Biochemist: What are the two sequences?

Structural biologist: The target is a DUF1854 domain-containing protein from Halothiobacillus, possibly just one domain of it: MSPHEPILSIDPFGTLQLHRDAGNAVIDVVPVRAFPLSAPTRFIALVDGQGHEHCWIDDLATLPPETASRIETVLVQRELTPRIQRIRKVSSYATPSRWTLDTDRGPAELLLKTEDDIRHLPDGALLISDKFGLNYLITRQSELDQHSQRLLARFL

The starting design is a 90-residue minibinder: DEHEEARERWRAMHKFSIKSKKLKSKKERKDLLEKFLEDIISGFNDSNELQNALILLSDLKYGLSINNKGYPEYKEVINDFFEDIREKLK

The two are predicted to dock like this:
Amino acid sequence: MSPHEPILSIDPFGTLQLHRDAGNAVIDVVPVRAFPLSAPTRFIALVDGQGHEHCWIDDLATLPPETASRIETVLVQRELTPRIQRIRKVSSYATPSRWTLDTDRGPAELLLKTEDDIRHLPDGALLISDKFGLNYLITRQSELDQHSQRLLARFL
Amino acid sequence: DEHEEARERWRAMHKFSIKSKKLKSKKERKDLLEKFLEDIISGFNDSNELQNALILLSDLKYGLSINNKGYPEYKEVINDFFEDIREKLK
């Protein structure tokens, strides 16, 4: 059990942020259920984009309801695989690159760490893992608009 | 205690997940998972321990389906270990 309760917020792109030093330090984190079937509300790790654990939560029930709700919101989002409908822009044609997306789950931001995180699947599908291990699916590259296809081609 | 034991087990699984994502081939990912599972369950011998191993494999299969999507070969490997453990429980 953590001796201190985490102070958390969610940014406009749905990223969970851990606040330290009375808000003077902010770390982007992702919650991970350690035992998603046998203990779904217990043993939640908060990890950064490099995989470092910053917080371990023994039981969501011991947290203030607002804090637990913020964590649950992100956990639910991770259990779904958004389908990319459009790539609106990319921050750079070299990785790491931030992609601004339209998805079937709404707008999203994908932090592409390396081109190796783009996995080719059958029938022209792509599975793209962001910096935090969140997955996005392009069902078929040819169905994207021409702008999105041009942007995507720069990383393939 | 229960808290620390759970945390250490998760850290081992998390480390495997990160390492496996860096592998380039299906064969390498299968081999790494097989070795990881063998290391984890080699000490499970009595009926109660083997039943706990099935629970562990279920959590791992589900977690990999969320965190490591795109690697369907992991399901294949984990199911093989499920069957091995079930045979031992006879």

Biochemist: Where do they meet?

Structural biologist: The binder's first helix lies against target strands carrying Phe43, Ala45, Val47 and Trp56, with the charged Arg42, Glu53 and Asp58 nearby. Its third helix meets the target loop from Phe35 to Ser38, and the binder loop that follows reaches toward target Arg119. All the structures and binding effects here are computed, and none is measured.

Biochemist: The first swap in the binder is R11N. What does Arg11 touch?

Structural biologist: It sits in the first helix and forms a salt bridge with target Glu53. With the swap, predicted affinity is far higher, and this becomes the current lead. Asn11 has no lasting contact, but the binder shifts: its Trp10 now packs against target Val32 and hydrogen-bonds to Glu53 instead of resting on it. Removing one of two arginines sharing Glu53 may let the tryptophan settle better.

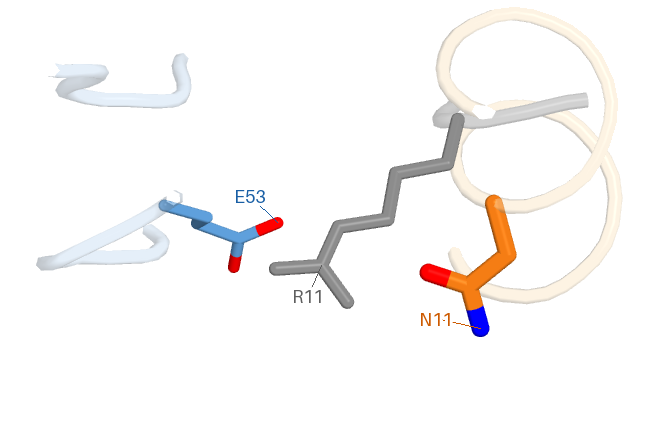
R11N beside target Glu53, with the old side chain gray, the new one orange and target residues blue. These views use one predicted model apiece and draw its polar contacts as dashes; the description keeps to bonds found in a majority of the models.

Biochemist: What about G70V/Y71A, in the loop after the third helix?

Structural biologist: Neither old residue holds the target steadily in the current lead. The pair underperforms in silico. The new residues make no stable contact either, though the binder moves and its His14 gains packing on target Val47. The contacts don't explain the loss.

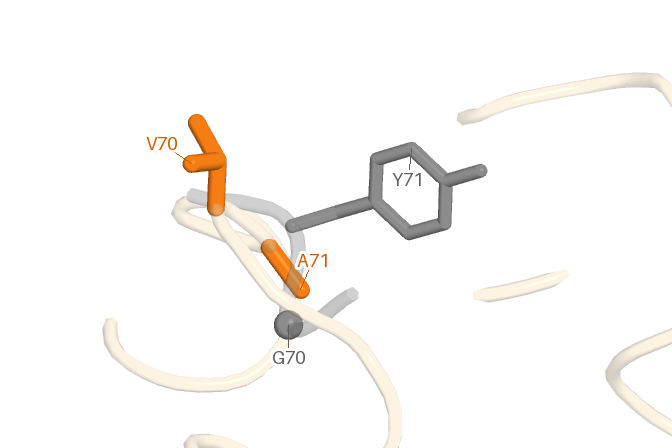
G70V/Y71A, with no target residue close enough to draw.

Biochemist: And R7Y, back on the first helix?

Structural biologist: Arg7 forms a salt bridge with target Glu53 and lies against Trp56. Tyrosine is computed to be strongly unfavorable, with no reliable binding arrangement. A ring could plausibly pack on Trp56, but it cannot supply the positive charge that suits Glu53.

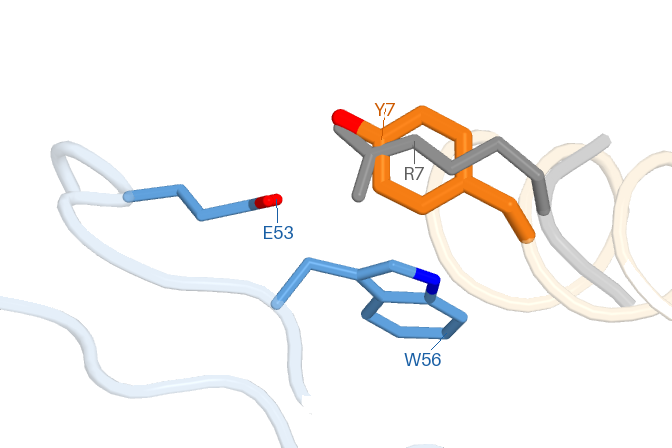
R7Y with target Glu53 and Trp56.

Biochemist: The next step is R7I/W10N.

Structural biologist: Besides Arg7, that replaces Trp10, which covers target Val32, Ala34, Ala45 and Trp56 and hydrogen-bonds to Glu53. Predicted affinity is far lower, and the binder cannot be placed with confidence. Losing either the charge or the large ring could be responsible; this step cannot separate them.

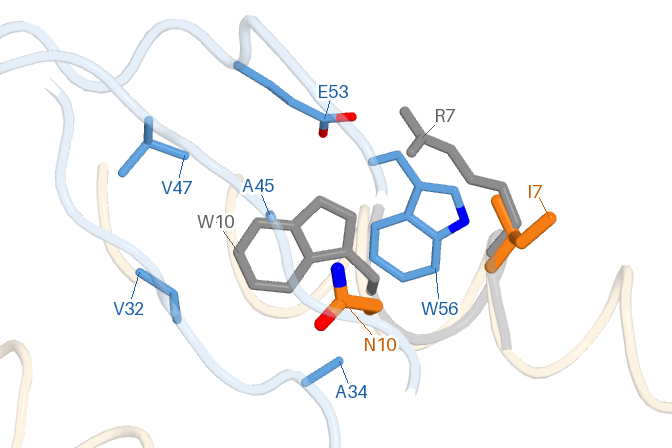
R7I/W10N with target Val32, Ala34, Ala45, Val47, Glu53 and Trp56.

Biochemist: What does D59Q replace?

Structural biologist: Asp59, in the third helix, nestles against target Phe35, Pro36 and Leu37, and hydrogen-bonds to the backbone of Leu37 and Ser38 and to the Ser38 side chain. Glutamine underperforms badly in silico, leaving the complex uncertain. It is longer and neutral, and either difference might spoil the fit to this loop.

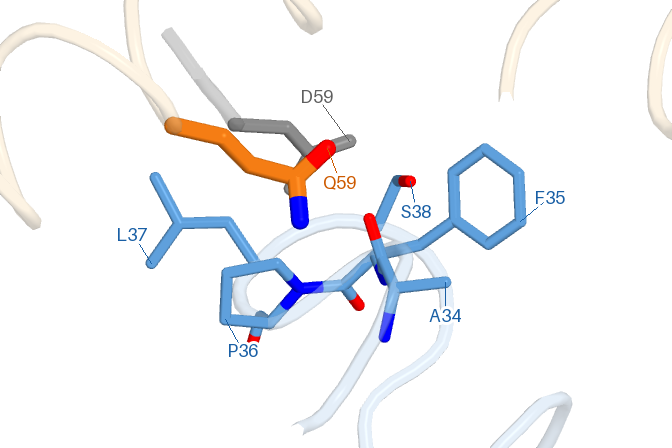
D59Q with target Ala34, Phe35, Pro36, Leu37 and Ser38.

Biochemist: And D59N, facing that same loop?

Structural biologist: Asparagine keeps the size of aspartate. Predicted affinity is again far lower, with no dependable placement. Shape alone therefore seems insufficient. Backbone NH groups donate hydrogen bonds, and a charged carboxylate, with both oxygens accepting, probably suits them better than an amide.

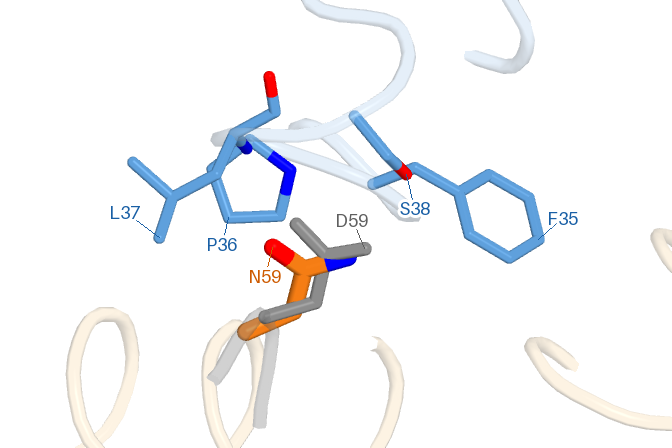
D59N with target Phe35, Pro36, Leu37 and Ser38.

Biochemist: How does A6G/M13F fare?

Structural biologist: Both are in the first helix, where Ala6 packs against target Phe35 and Phe43, and Met13 grazes Ala34. The combination is computed to be unfavorable. Gly6 only brushes the target's aromatic rings, Phe13 finds no steady partner, and binder His14 loses its packing on target Gly51 as the binder shifts. Glycine removes a methyl and tends to loosen helices, but either swap could be the cause.

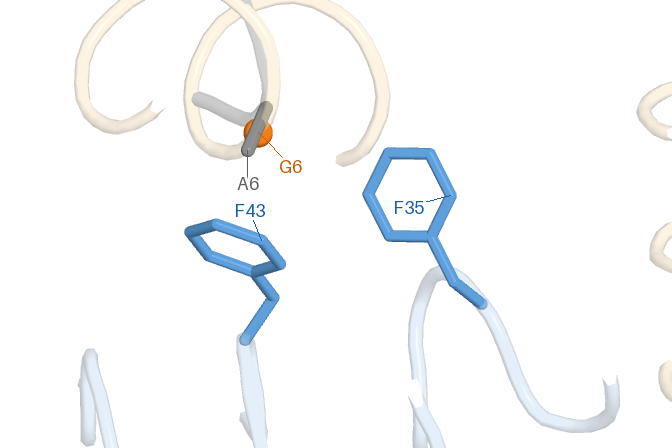
A6G with target Phe35 and Phe43.

Biochemist: Then E2D/I66T?

Structural biologist: Glu2, near the binder's start, pairs with target Arg42, and Ile66 in the third helix leans on target Glu79. Predicted affinity is about the same, so the current lead stays. Asp2 keeps the salt bridge, while Thr66 still touches Glu79 and adds a backbone hydrogen bond to target Arg78. Binder Tyr62 also reaches Glu79 in the shifted complex. Each swap seems to preserve its predecessor's role.

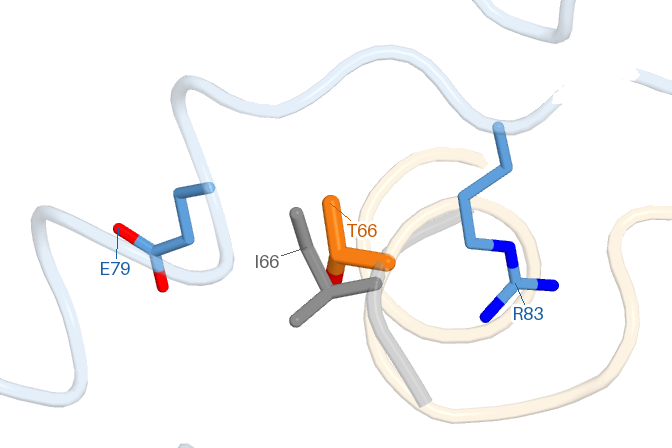
I66T with target Glu79 and Arg83.

Biochemist: K69E reverses a charge in the binder's loop.

Structural biologist: Lys69 hydrogen-bonds to target Arg119 through a backbone contact. The swap is computed to be roughly neutral and is not kept. The binder moves and Glu69 has no persistent contact, suggesting that neither that bond nor the charge matters much.

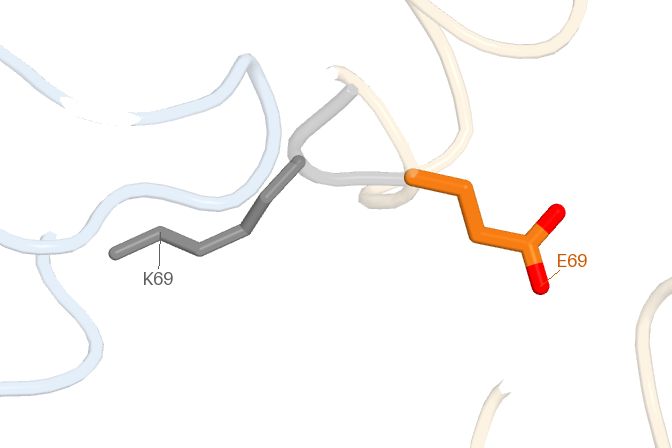
K69E, with no target residue within drawing range.

Biochemist: What happens with W10N/S58L?

Structural biologist: Trp10 covers the hydrophobic patch around target Val32 and Ala45, while binder Ser58 in the third helix only skims target Leu37. This step underperforms severely in silico and yields no trustworthy complex. A small, polar asparagine would leave that patch uncovered, which I suspect is the problem, though Leu58 may contribute.

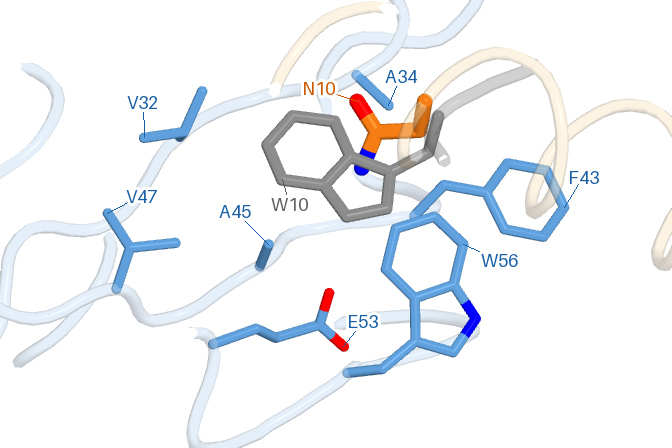
W10N with target Val32, Ala34, Phe43, Ala45, Val47, Glu53 and Trp56.

Biochemist: And Y71F, which removes a hydroxyl?

Structural biologist: Tyr71, in the loop, has no steady hold on the target in the current lead. Phenylalanine outperforms it in silico and is carried forward with Asn11. Phe71 packs on target Arg119, and the binder shifts so that its His14 meets target Val47 and its Ile18 meets Gly51. The benefit may come from that reseating as much as from the ring itself.

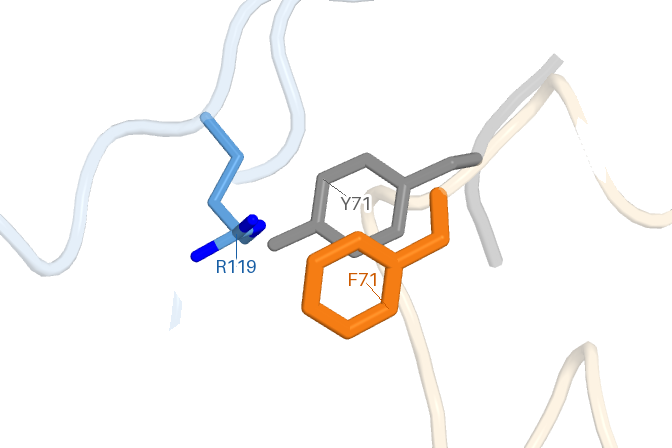
Y71F with target Arg119.

Biochemist: What about Y62K in the third helix?

Structural biologist: Tyr62 rests on target Pro36 and Leu37. Predicted affinity hardly changes, and the current lead stands. Lys62 touches the same residues, presumably because its carbon chain can stand in for the ring.

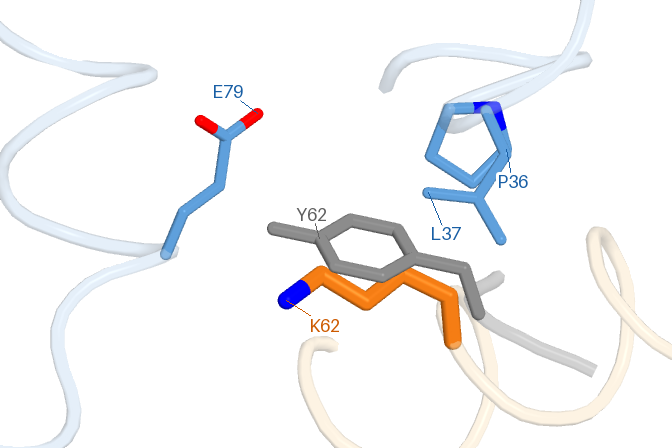
Y62K with target Pro36, Leu37 and Glu79.

Biochemist: Next is E2F/K69P.

Structural biologist: Glu2 has its salt bridge with target Arg42, and Lys69 now lies against target Leu127 and Asn135. The pair performs about equally in silico and is set aside. Phe2 packs on target Phe43, and Pro69 on Thr139. As the binder shifts, its Lys21, Asn67 and Phe71 meet target Asp123, Val32 and Arg140, respectively. The new packing may simply offset what is lost.

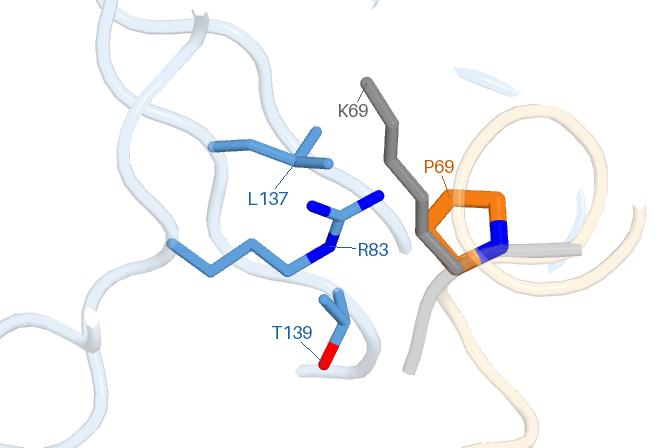
K69P with target Arg83, Leu137 and Thr139.

Biochemist: What does W10L do on its own?

Structural biologist: Trp10 still spans target Val32, Ala34, Ala45 and Trp56 and bonds to Glu53. Leucine is computed to be highly unfavorable, with no convincing fit. Being hydrophobic is apparently not enough: leucine lacks both the indole's broad surface and its NH donor. That also fits the losses in both steps containing Asn10.

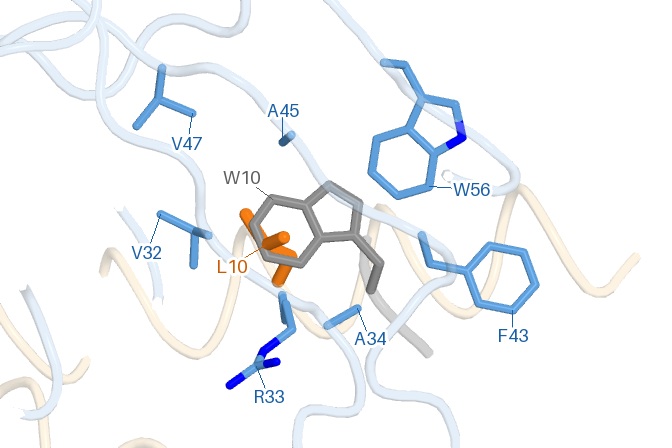
W10L with target Val32, Arg33, Ala34, Phe43, Ala45, Val47 and Trp56.

Biochemist: And D59E/Y62W?

Structural biologist: Asp59 hydrogen-bonds into the target loop at Leu37 and Ser38, and Tyr62 sits on Pro36 and Leu37. Predicted affinity is much lower. Glu59 keeps the bonds to Ser38 but loses the Leu37 backbone bond and the Pro36 packing. Trp62 retains the tyrosine's contacts, while binder His14 slips off target Val47. Glutamate may be too long despite its charge, although the bulkier Trp62 could share the blame.

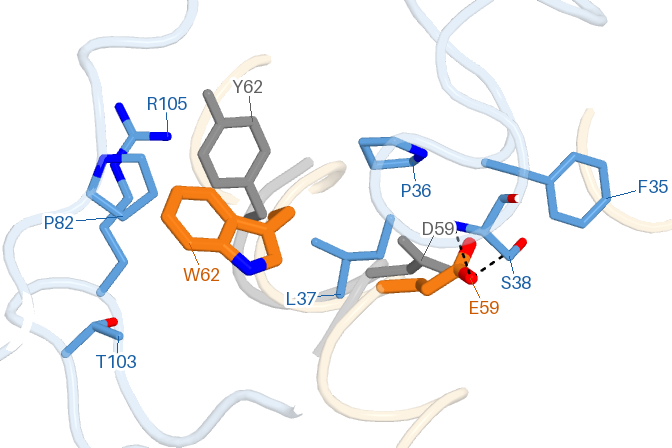
D59E/Y62W with target Phe35, Pro36, Leu37, Ser38, Pro82, Thr103 and Arg105.

Biochemist: How about H3S/K69P?

Structural biologist: His3, in the first helix, hydrogen-bonds to target Asp58, and Lys69 touches target Leu127 and Asn135. Together the swaps outperform the current lead in silico, and both are kept. Ser3 preserves the Asp58 bond, and Pro69 packs on target Leu137 and Thr139. The binder shifts, its Met13 reaching target Phe35 and its Ser65 making a backbone hydrogen bond with target Arg83, though its Arg29 nears the like-charged target Arg140. Proline may stiffen the loop, but it brings no net gain alongside Phe2, so neither swap can be credited alone.

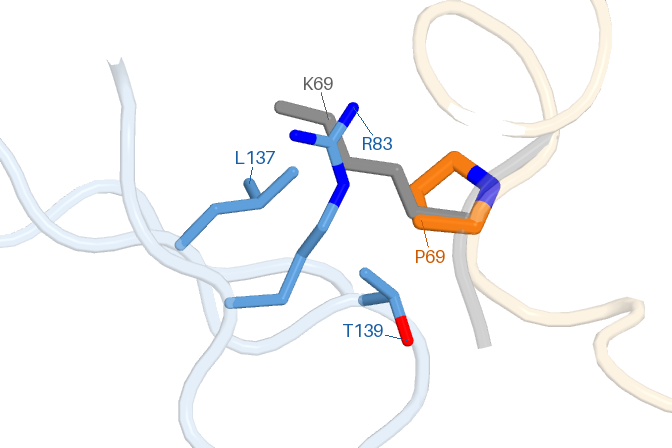
K69P with target Arg83, Leu137 and Thr139.

Biochemist: What does Y62K do in this background?

Structural biologist: Here Tyr62 touches target Glu79 as well as Pro36 and Leu37. The swap is computed to be about neutral and is not adopted. Lys62 keeps Pro36 and Leu37 only. The binder's loop gains packing on target Leu127 and Arg119, and its Arg29 leaves target Arg140, but its His14 and Asp59 lose packing on target Val47 and Leu37. These changes may cancel.

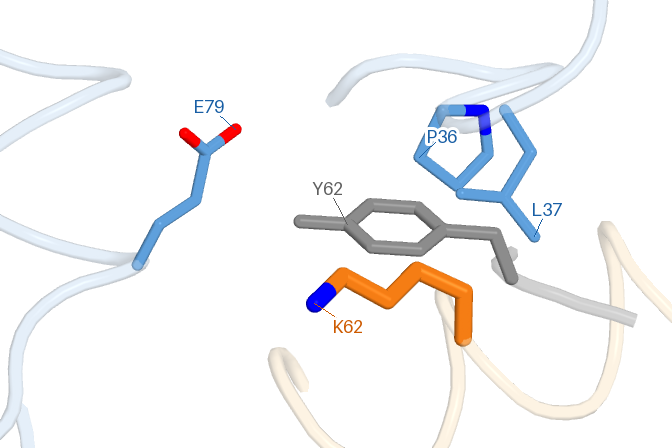
Y62K with target Pro36, Leu37 and Glu79.

Biochemist: And Y62K/F71Y?

Structural biologist: Tyr62 has those same contacts, and Phe71 has no steady partner in the current lead. Predicted affinity is essentially unchanged, so the current lead stays. Lys62 behaves as before, Tyr71 packs on target Arg119, and binder Arg29 trades one like-charged target neighbor, Arg140, for another, Arg119. Phenylalanine's earlier advantage seems to depend on its surroundings.

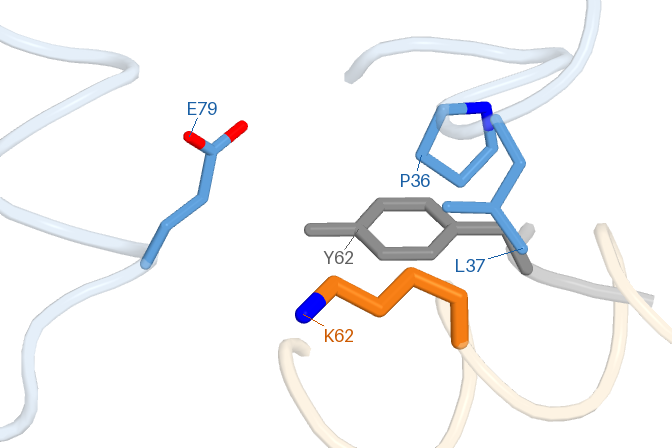
Y62K beside target Pro36, Leu37 and Glu79.

Biochemist: Which design comes out best overall?

Structural biologist: The one carrying H3S/R11N/K69P/Y71F, with a confidently modelled interface and far higher predicted affinity than the start: DESEEARERWNAMHKFSIKSKKLKSKKERKDLLEKFLEDIISGFNDSNELQNALILLSDLKYGLSINNPGFPEYKEVINDFFEDIREKLK

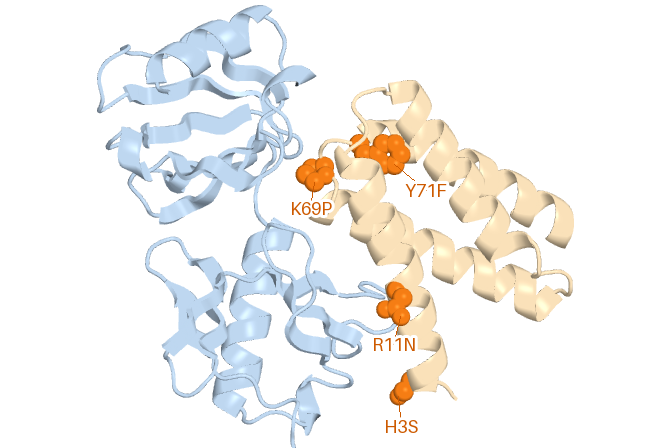
The final complex, with the target pale blue, the binder pale orange and side chains that differ from the start as orange spheres.

Biochemist: So what does this target want from a binder?

Structural biologist: The predictions favor tryptophan at binder position 10, covering target Val32, Ala34, Ala45 and Trp56 while bonding to Glu53. They favor arginine at 7 for Glu53 and Trp56, and a short, charged aspartate at 59 for the target's Leu37 and Ser38 backbone. At 11, asparagine is preferred to another arginine.

With less certainty, they support alanine at 6 against target Phe35 and Phe43, serine at 3 together with proline at 69, and an aromatic ring at 71. Binder positions 2, 62 and 66 look more tolerant. The changes to avoid, on these predictions, are shrinking Trp10, removing the charge of Arg7, and neutralizing or probably lengthening Asp59.